Biochemist: The target is a DUF2141 domain-containing protein from Novosphingobium sp. PC22D.

Target sequence: MNKYLAAPAAAIVALGLATSAPAAAQYRQEIRNDMSKCTRGSSSAVMVTVDGIKNSIGPVRVQAYNATSGEWLKKGKWLKRIEVPAKAGTMTFCLPVPGPGNYAIAVRHDANDNGDTDITIDGGGMSNNPSITIFNLGKPSYTKTAFPVGDGVKSIRIQMKYM

Starting minibinder: QDFPFPPFDEDEPVEVILDKFFELLLKRLGIKNPEELEKKFEELKRKILKIYEEDKDGGESEGEYERLFREFMGEAEEYAKKENQ

A model of the two together, with the target as the first chain:
Amino acid sequence: MNKYLAAPAAAIVALGLATSAPAAAQYRQEIRNDMSKCTRGSSSAVMVTVDGIKNSIGPVRVQAYNATSGEWLKKGKWLKRIEVPAKAGTMTFCLPVPGPGNYAIAVRHDANDNGDTDITIDGGGMSNNPSITIFNLGKPSYTKTAFPVGDGVKSIRIQMKYM
Amino acid sequence: QDFPFPPFDEDEPVEVILDKFFELLLKRLGIKNPEELEKKFEELKRKILKIYEEDKDGGESEGEYERLFREFMGEAEEYAKKENQ
């Protein structure tokens, strides 16, 4: 997945002089949370408030998807990803999206910081706070997680859940 | 009485999710000698994986998963009772 960190696309005159961070920096598991994109007057974006983060160990990852069966929770099909160190309690994230449409959000807390999902330690949550159970294999349908976004900032609240 | 599960990463294989479910169920029910129940779990796993592989829309199968899981969990509860006799 291409990320446009620090530098605008080359379609604008000065792209070749961009002082973008080295590609290796974006692989250090911290993907920026830019709250300036979720202010009054911003284009389409989702401001996600996540409650109930259990501890400050490991990262929290927040991903936005188009709310379709072909993209929801599919490998490589997320639109935006934020991944930052967890802070116990409540955290707020800003996910710009391409425009008005239907979207869905998934949140994961890798509480042992090993990159693997551990269902006894890790936390998770999704837009609209659906039940997440073995009966849906931990993957509720996009029809339960979808919500509309218009021309501005949509605010939603997700409850983190642990075992 | 739900059996809550945190969401899995998009890369987590369903087979791994199922194995973790079984481990948690054994612990929750206190089953020490699961060998016969493992045979039934392997049958459940095959059924779930087949449904999952065929379900291109994702989530249209939740009712069928629930039926299969509840049937299996009932068998596991009976198994646990016999083990504790």

Structural biologist: None of these binders has been made or assayed; all structures and binding effects are predictions.

Biochemist: Binder Y65 rests against target F135 and L137. Is the Y65L candidate predicted to bind worse?

Structural biologist: No, about equally. Leucine reaches both partners, suggesting the tyrosine ring is dispensable. The starting design remains our reference, the best so far.

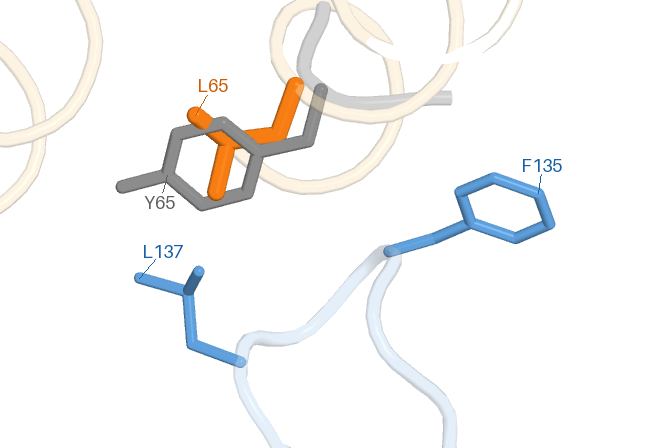
Binder Y65L beside target F135 and L137, with the old side chain gray, the new one orange and target residues blue. Here and below, any dashes link polar atoms that lie close in one sampled model; the text goes by what most predictions agree on, which may be fewer bonds.

Biochemist: Binder R70, in helix 3, also meets target F135. Characterise the predicted effect of R70F.

Structural biologist: Neutral: modelled binding is essentially unaltered. Phenylalanine keeps that contact, perhaps just substituting for arginine's hydrocarbon stem.

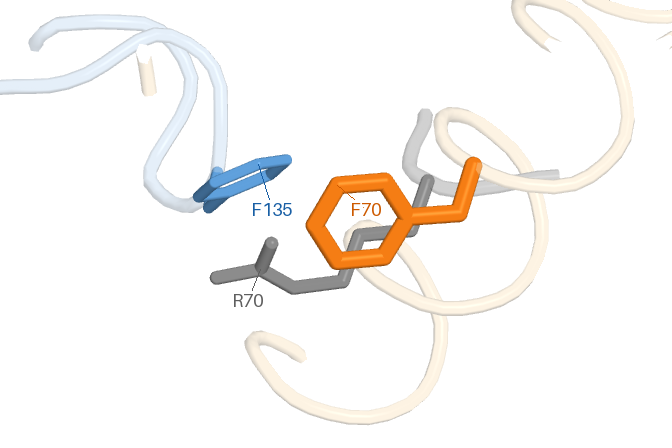
Binder R70F beside target F135.

Biochemist: Binder L18, in helix 1, grazes target I134 and L137. Any expected penalty from L18F?

Structural biologist: None, and no bonus either. The ring only brushes L137. Binder D11 and E12 gain salt bridges to target R61 and R108, without evident benefit.

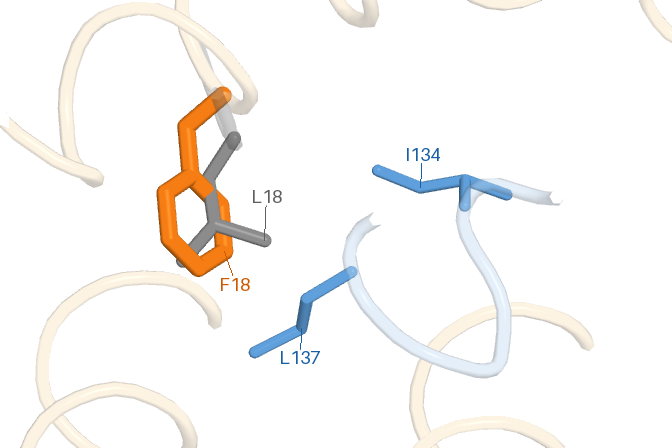
Binder L18F near target I134 and L137.

Biochemist: Binder loop residue F8 lightly touches target L137 and G138. Does F8W retain less predicted affinity than the reference?

Structural biologist: No, about the same. Tryptophan skims target L73 and G138, apparently burying little of its extra surface.

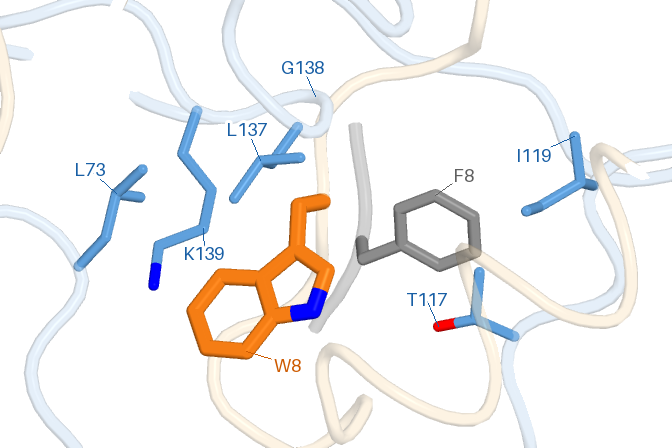
Binder F8W with target L73, L137 and G138.

Biochemist: Binder F5 lies against target T133 and I134 and shares a backbone hydrogen bond with I132. Is F5I expected to bind worse?

Structural biologist: No, about equally. Isoleucine loses that bond but keeps the packing and adds target G138, which may compensate. No replacement has been kept so far.

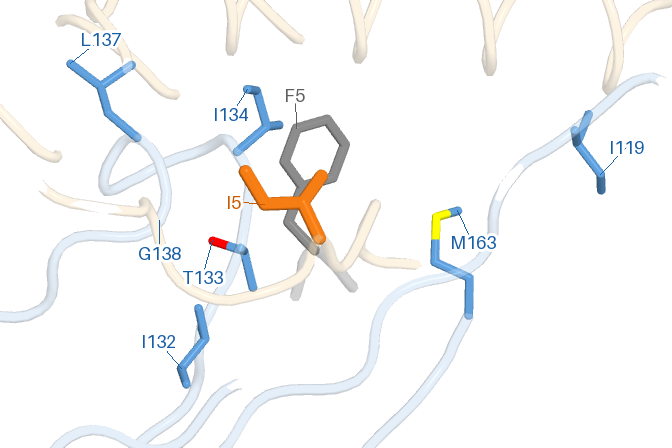
Binder F5I with target I132, T133, I134 and G138.

Biochemist: Binder loop residue P7 sits against target G124. How would you characterise P7G?

Structural biologist: Favourable: predicted binding improves, making this the reference. Glycine has no stable contact itself, but binder F3 gains a backbone hydrogen bond with target I134, binder P6 meets target Y162, and binder E10 hydrogen-bonds to target Q63. Removing proline's constraint may let its neighbours settle.

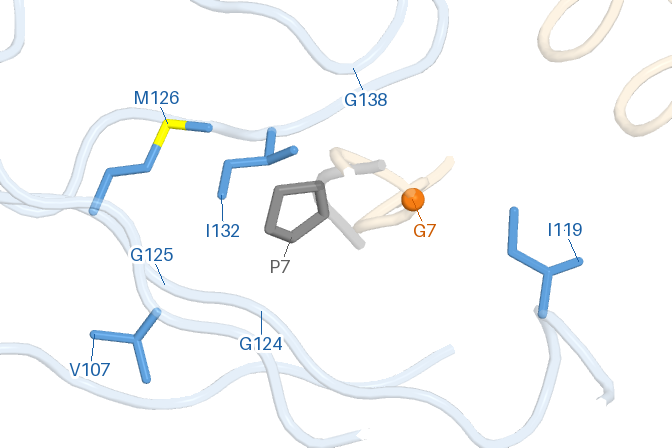
Binder P7G near target G124, G125 and M126.

Biochemist: Binder L18 grazes target L137, while binder E62, in helix 3, touches target F135 and N136 and forms a salt bridge with K144. Any computed penalty from L18V with E62N?

Structural biologist: None, nor any bonus, so the reference stands. Neither new residue holds a contact. Binder E60 gains a hydrogen bond to target S141's backbone, possibly offsetting the losses.

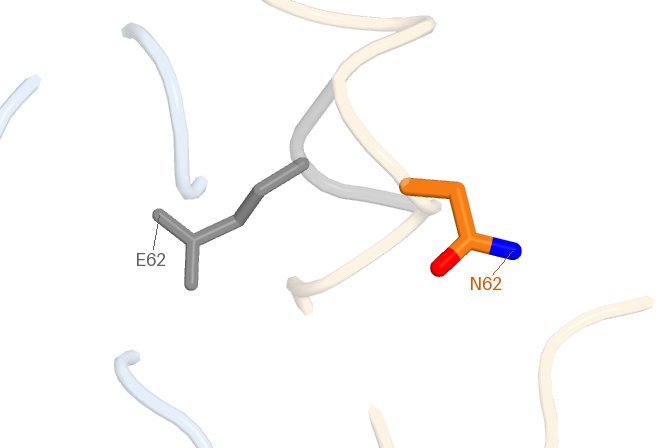
Binder E62N, with the old binder overlaid on the new pose and no target residue near enough to draw.

Biochemist: Binder loop residue E12 just brushes target K139. Does E12Y retain less predicted affinity than the reference?

Structural biologist: No, it holds more, and is carried forward. Tyrosine nestles against target R108, T117 and D122 and hydrogen-bonds to D122, while its backbone bonds to K139. A ring with a polar tip probably suits this mixed-charge patch. Binder F8 also gains a backbone bond with target G138, though binder F3 loses its own.

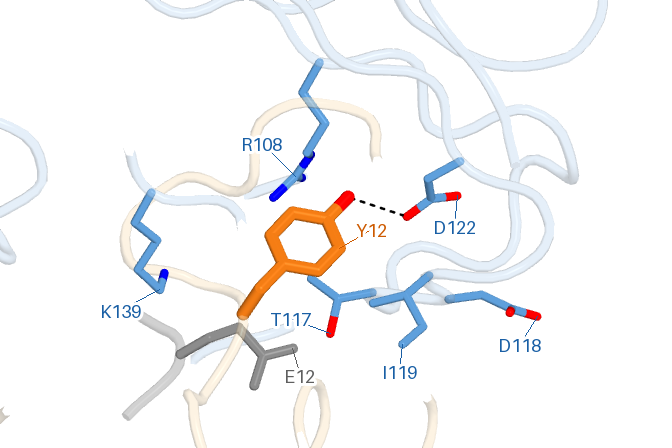
Binder E12Y among target R108, T117, D122 and K139.

Biochemist: Next door, binder D11 forms salt bridges with target R61 and R108 and hydrogen-bonds to Y27. Is D11E predicted to bind worse?

Structural biologist: No, about equally, so aspartate stays. Glutamate only skims target R61, K75, R81 and R108. The contacts don't explain why that costs nothing.

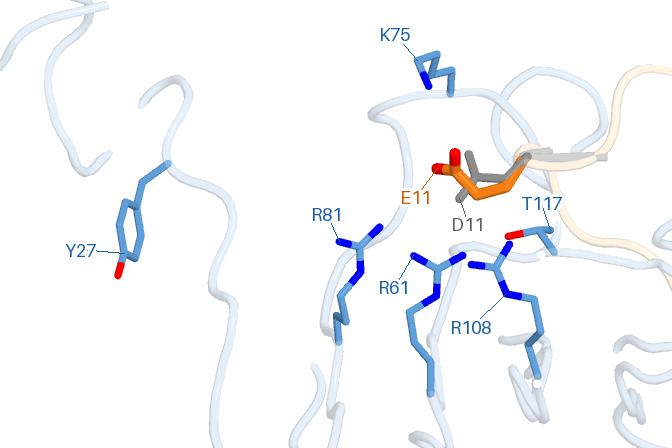
Binder D11E with target Y27, R61, K75, R81 and R108.

Biochemist: Binder loop residue K56 grazes target S69, and binder G58, in helix 3, grazes target S69 and S141. Characterise K56E together with G58T.

Structural biologist: Favourable: modelled binding improves, and both join the reference. Glutamate hydrogen-bonds to target S69 and, through its backbone, K74. Threonine bonds to the backbones of target K139 and S141. These links may anchor another stretch of binder, though neither replacement can be credited alone.

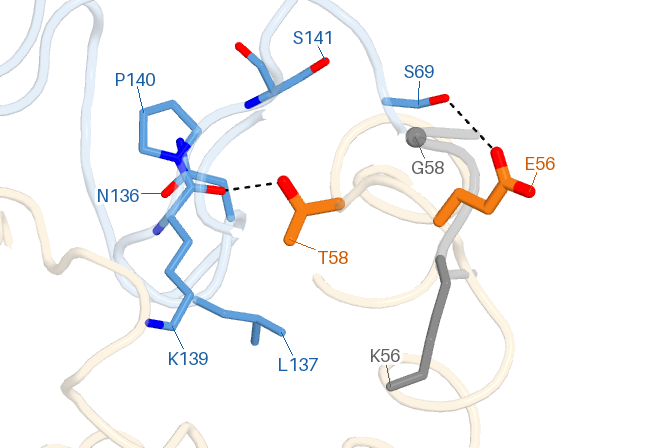
Binder K56E and G58T near target S69, K139 and S141, with the old binder overlaid on the new pose.

Biochemist: Binder D11 now pairs with target R61, K75 and R108, and its backbone bonds to T117. Any predicted penalty from D11E in this setting?

Structural biologist: Yes, a large one. Glutamate keeps no lasting contact, and binder P6 loses its backbone bond with target G125. Since this replacement was tolerated earlier, the loop may now be seated too snugly for an extra methylene.

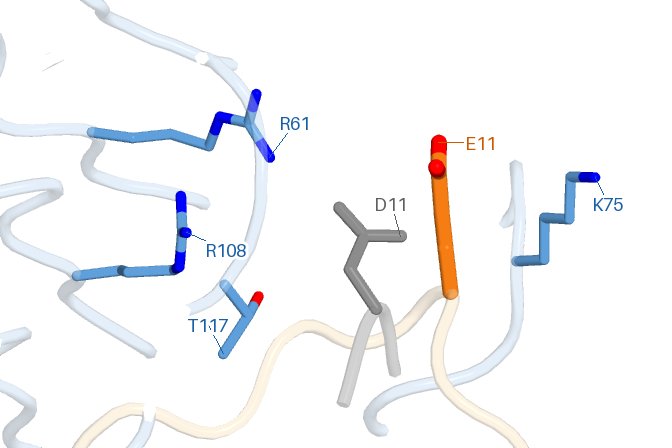
Binder D11E with target R61, K75, R108 and T117.

Biochemist: Binder E10 hydrogen-bonds to the target's Y65 and lies along L73, K74 and K75. The binder's own Y65 touches target L137. Does a candidate with E10D and Y65W retain less predicted affinity?

Structural biologist: Yes, far less. Yet aspartate bonds to target Q63 and Y65, and tryptophan meets target N136 and L137. Elsewhere, binder K20 loses target T120 and M163, and binder E56 loses its bond to target S69. Those losses may matter, but the blame can't be divided between the replacements.

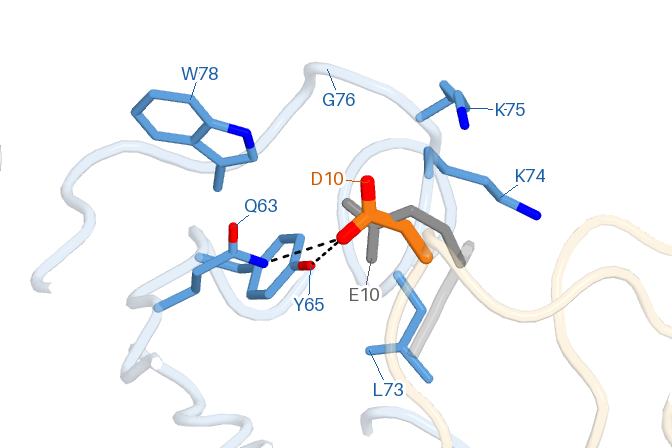
Binder E10D with target Q63, Y65, L73, K74 and K75.

Biochemist: From the same reference, with binder E10 bonded to target Y65, is E10H expected to bind worse?

Structural biologist: Yes, much worse. Histidine lies against target L73, A106 and M126, without the Y65 bond. The binder shifts, losing backbone bonds to target I132 and I134. Glutamate's reach and charge probably suit this lysine-flanked site better.

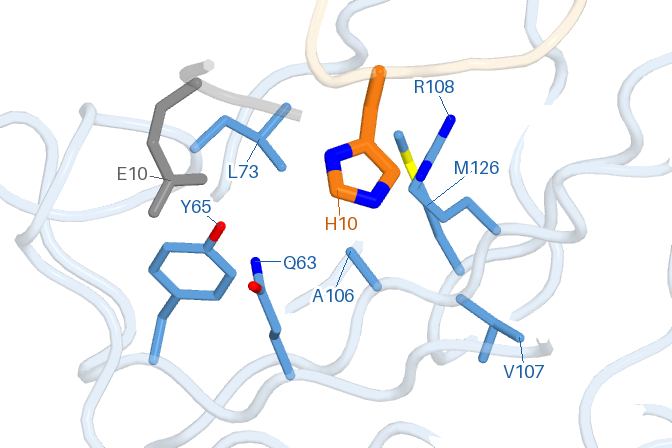
Binder E10H near target Y65, L73, A106 and M126, with the old binder overlaid on the new pose.

Biochemist: Binder F8 now rests on target I119 and G138, with its backbone bonded to G138 and K139. Characterise the effect of F8S.

Structural biologist: Unfavourable: predicted binding suffers badly. Serine offers only a hydrogen bond to target K139, and binder F3 lets go of target I134. With tryptophan tolerated earlier, this suggests a need for hydrophobic bulk.

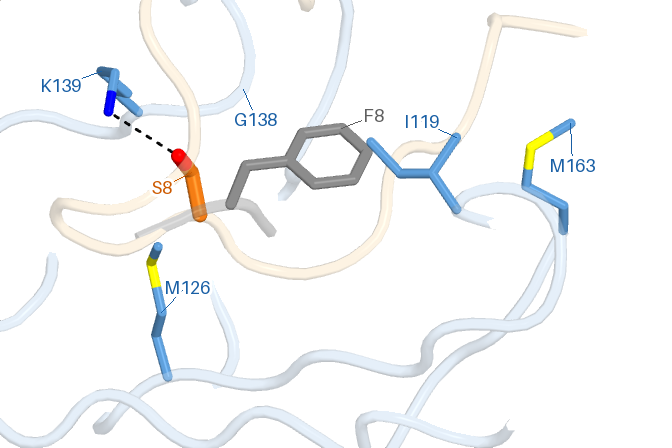
Binder F8S with target I119, G138 and K139.

Biochemist: Binder P6 fits against target G124, K161, Y162 and M163, sharing a backbone bond with G125. Any computed penalty from P6R?

Structural biologist: Yes, a penalty. Arginine bonds to target D122's backbone and still meets K161 and M163, but the G125 bond disappears. Proline's compact ring probably positions the loop better.

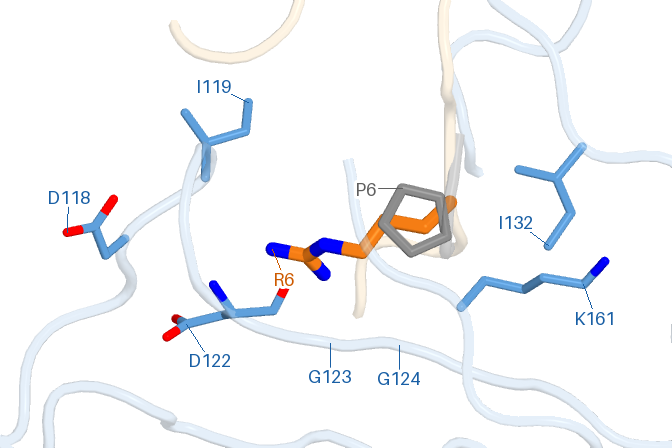
Binder P6R with target D122, G123, G124 and K161.

Biochemist: Which design comes out best overall?

Structural biologist: The one carrying P7G, E12Y, K56E and G58T, predicted to bind far better than the start, with a confidently modelled interface.

Final sequence: QDFPFPGFDEDYPVEVILDKFFELLLKRLGIKNPEELEKKFEELKRKILKIYEEDEDTGESEGEYERLFREFMGEAEEYAKKENQ

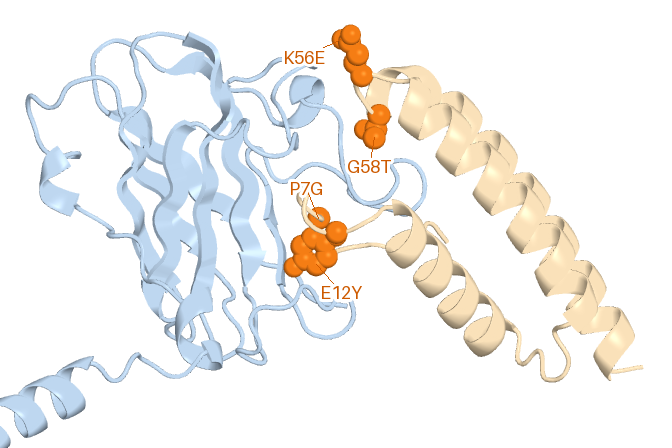
The final complex, with the target pale blue, the binder pale orange and side chains that differ from the start as orange spheres.

Biochemist: So what does this target want from a binder?

Structural biologist: The predictions favour a loop that hydrogen-bonds to the target backbone at G125, I132, I134 and G138. On the binder, that means proline at 6, flexible glycine at 7 and a bulky aromatic at 8. Binder E10 and D11 supply acids beside the target's lysines and arginines, while binder Y12 adds a ring that bonds to target D122.

Binder E56 and T58, as a pair, provide further polar anchoring. Binder F21, I48, Y52, F69 and M73 cover the target's hydrophobic I134, F135 and L137, though no candidate varies them, and hydrophobic replacements at binder 18, 65 and 70 bring no predicted gain.

Once the loop is seated, the predictions favour leaving it intact, avoiding arginine at binder position 6, serine at 8, histidine at 10, the E10D and Y65W combination, and even the slightly longer glutamate at 11.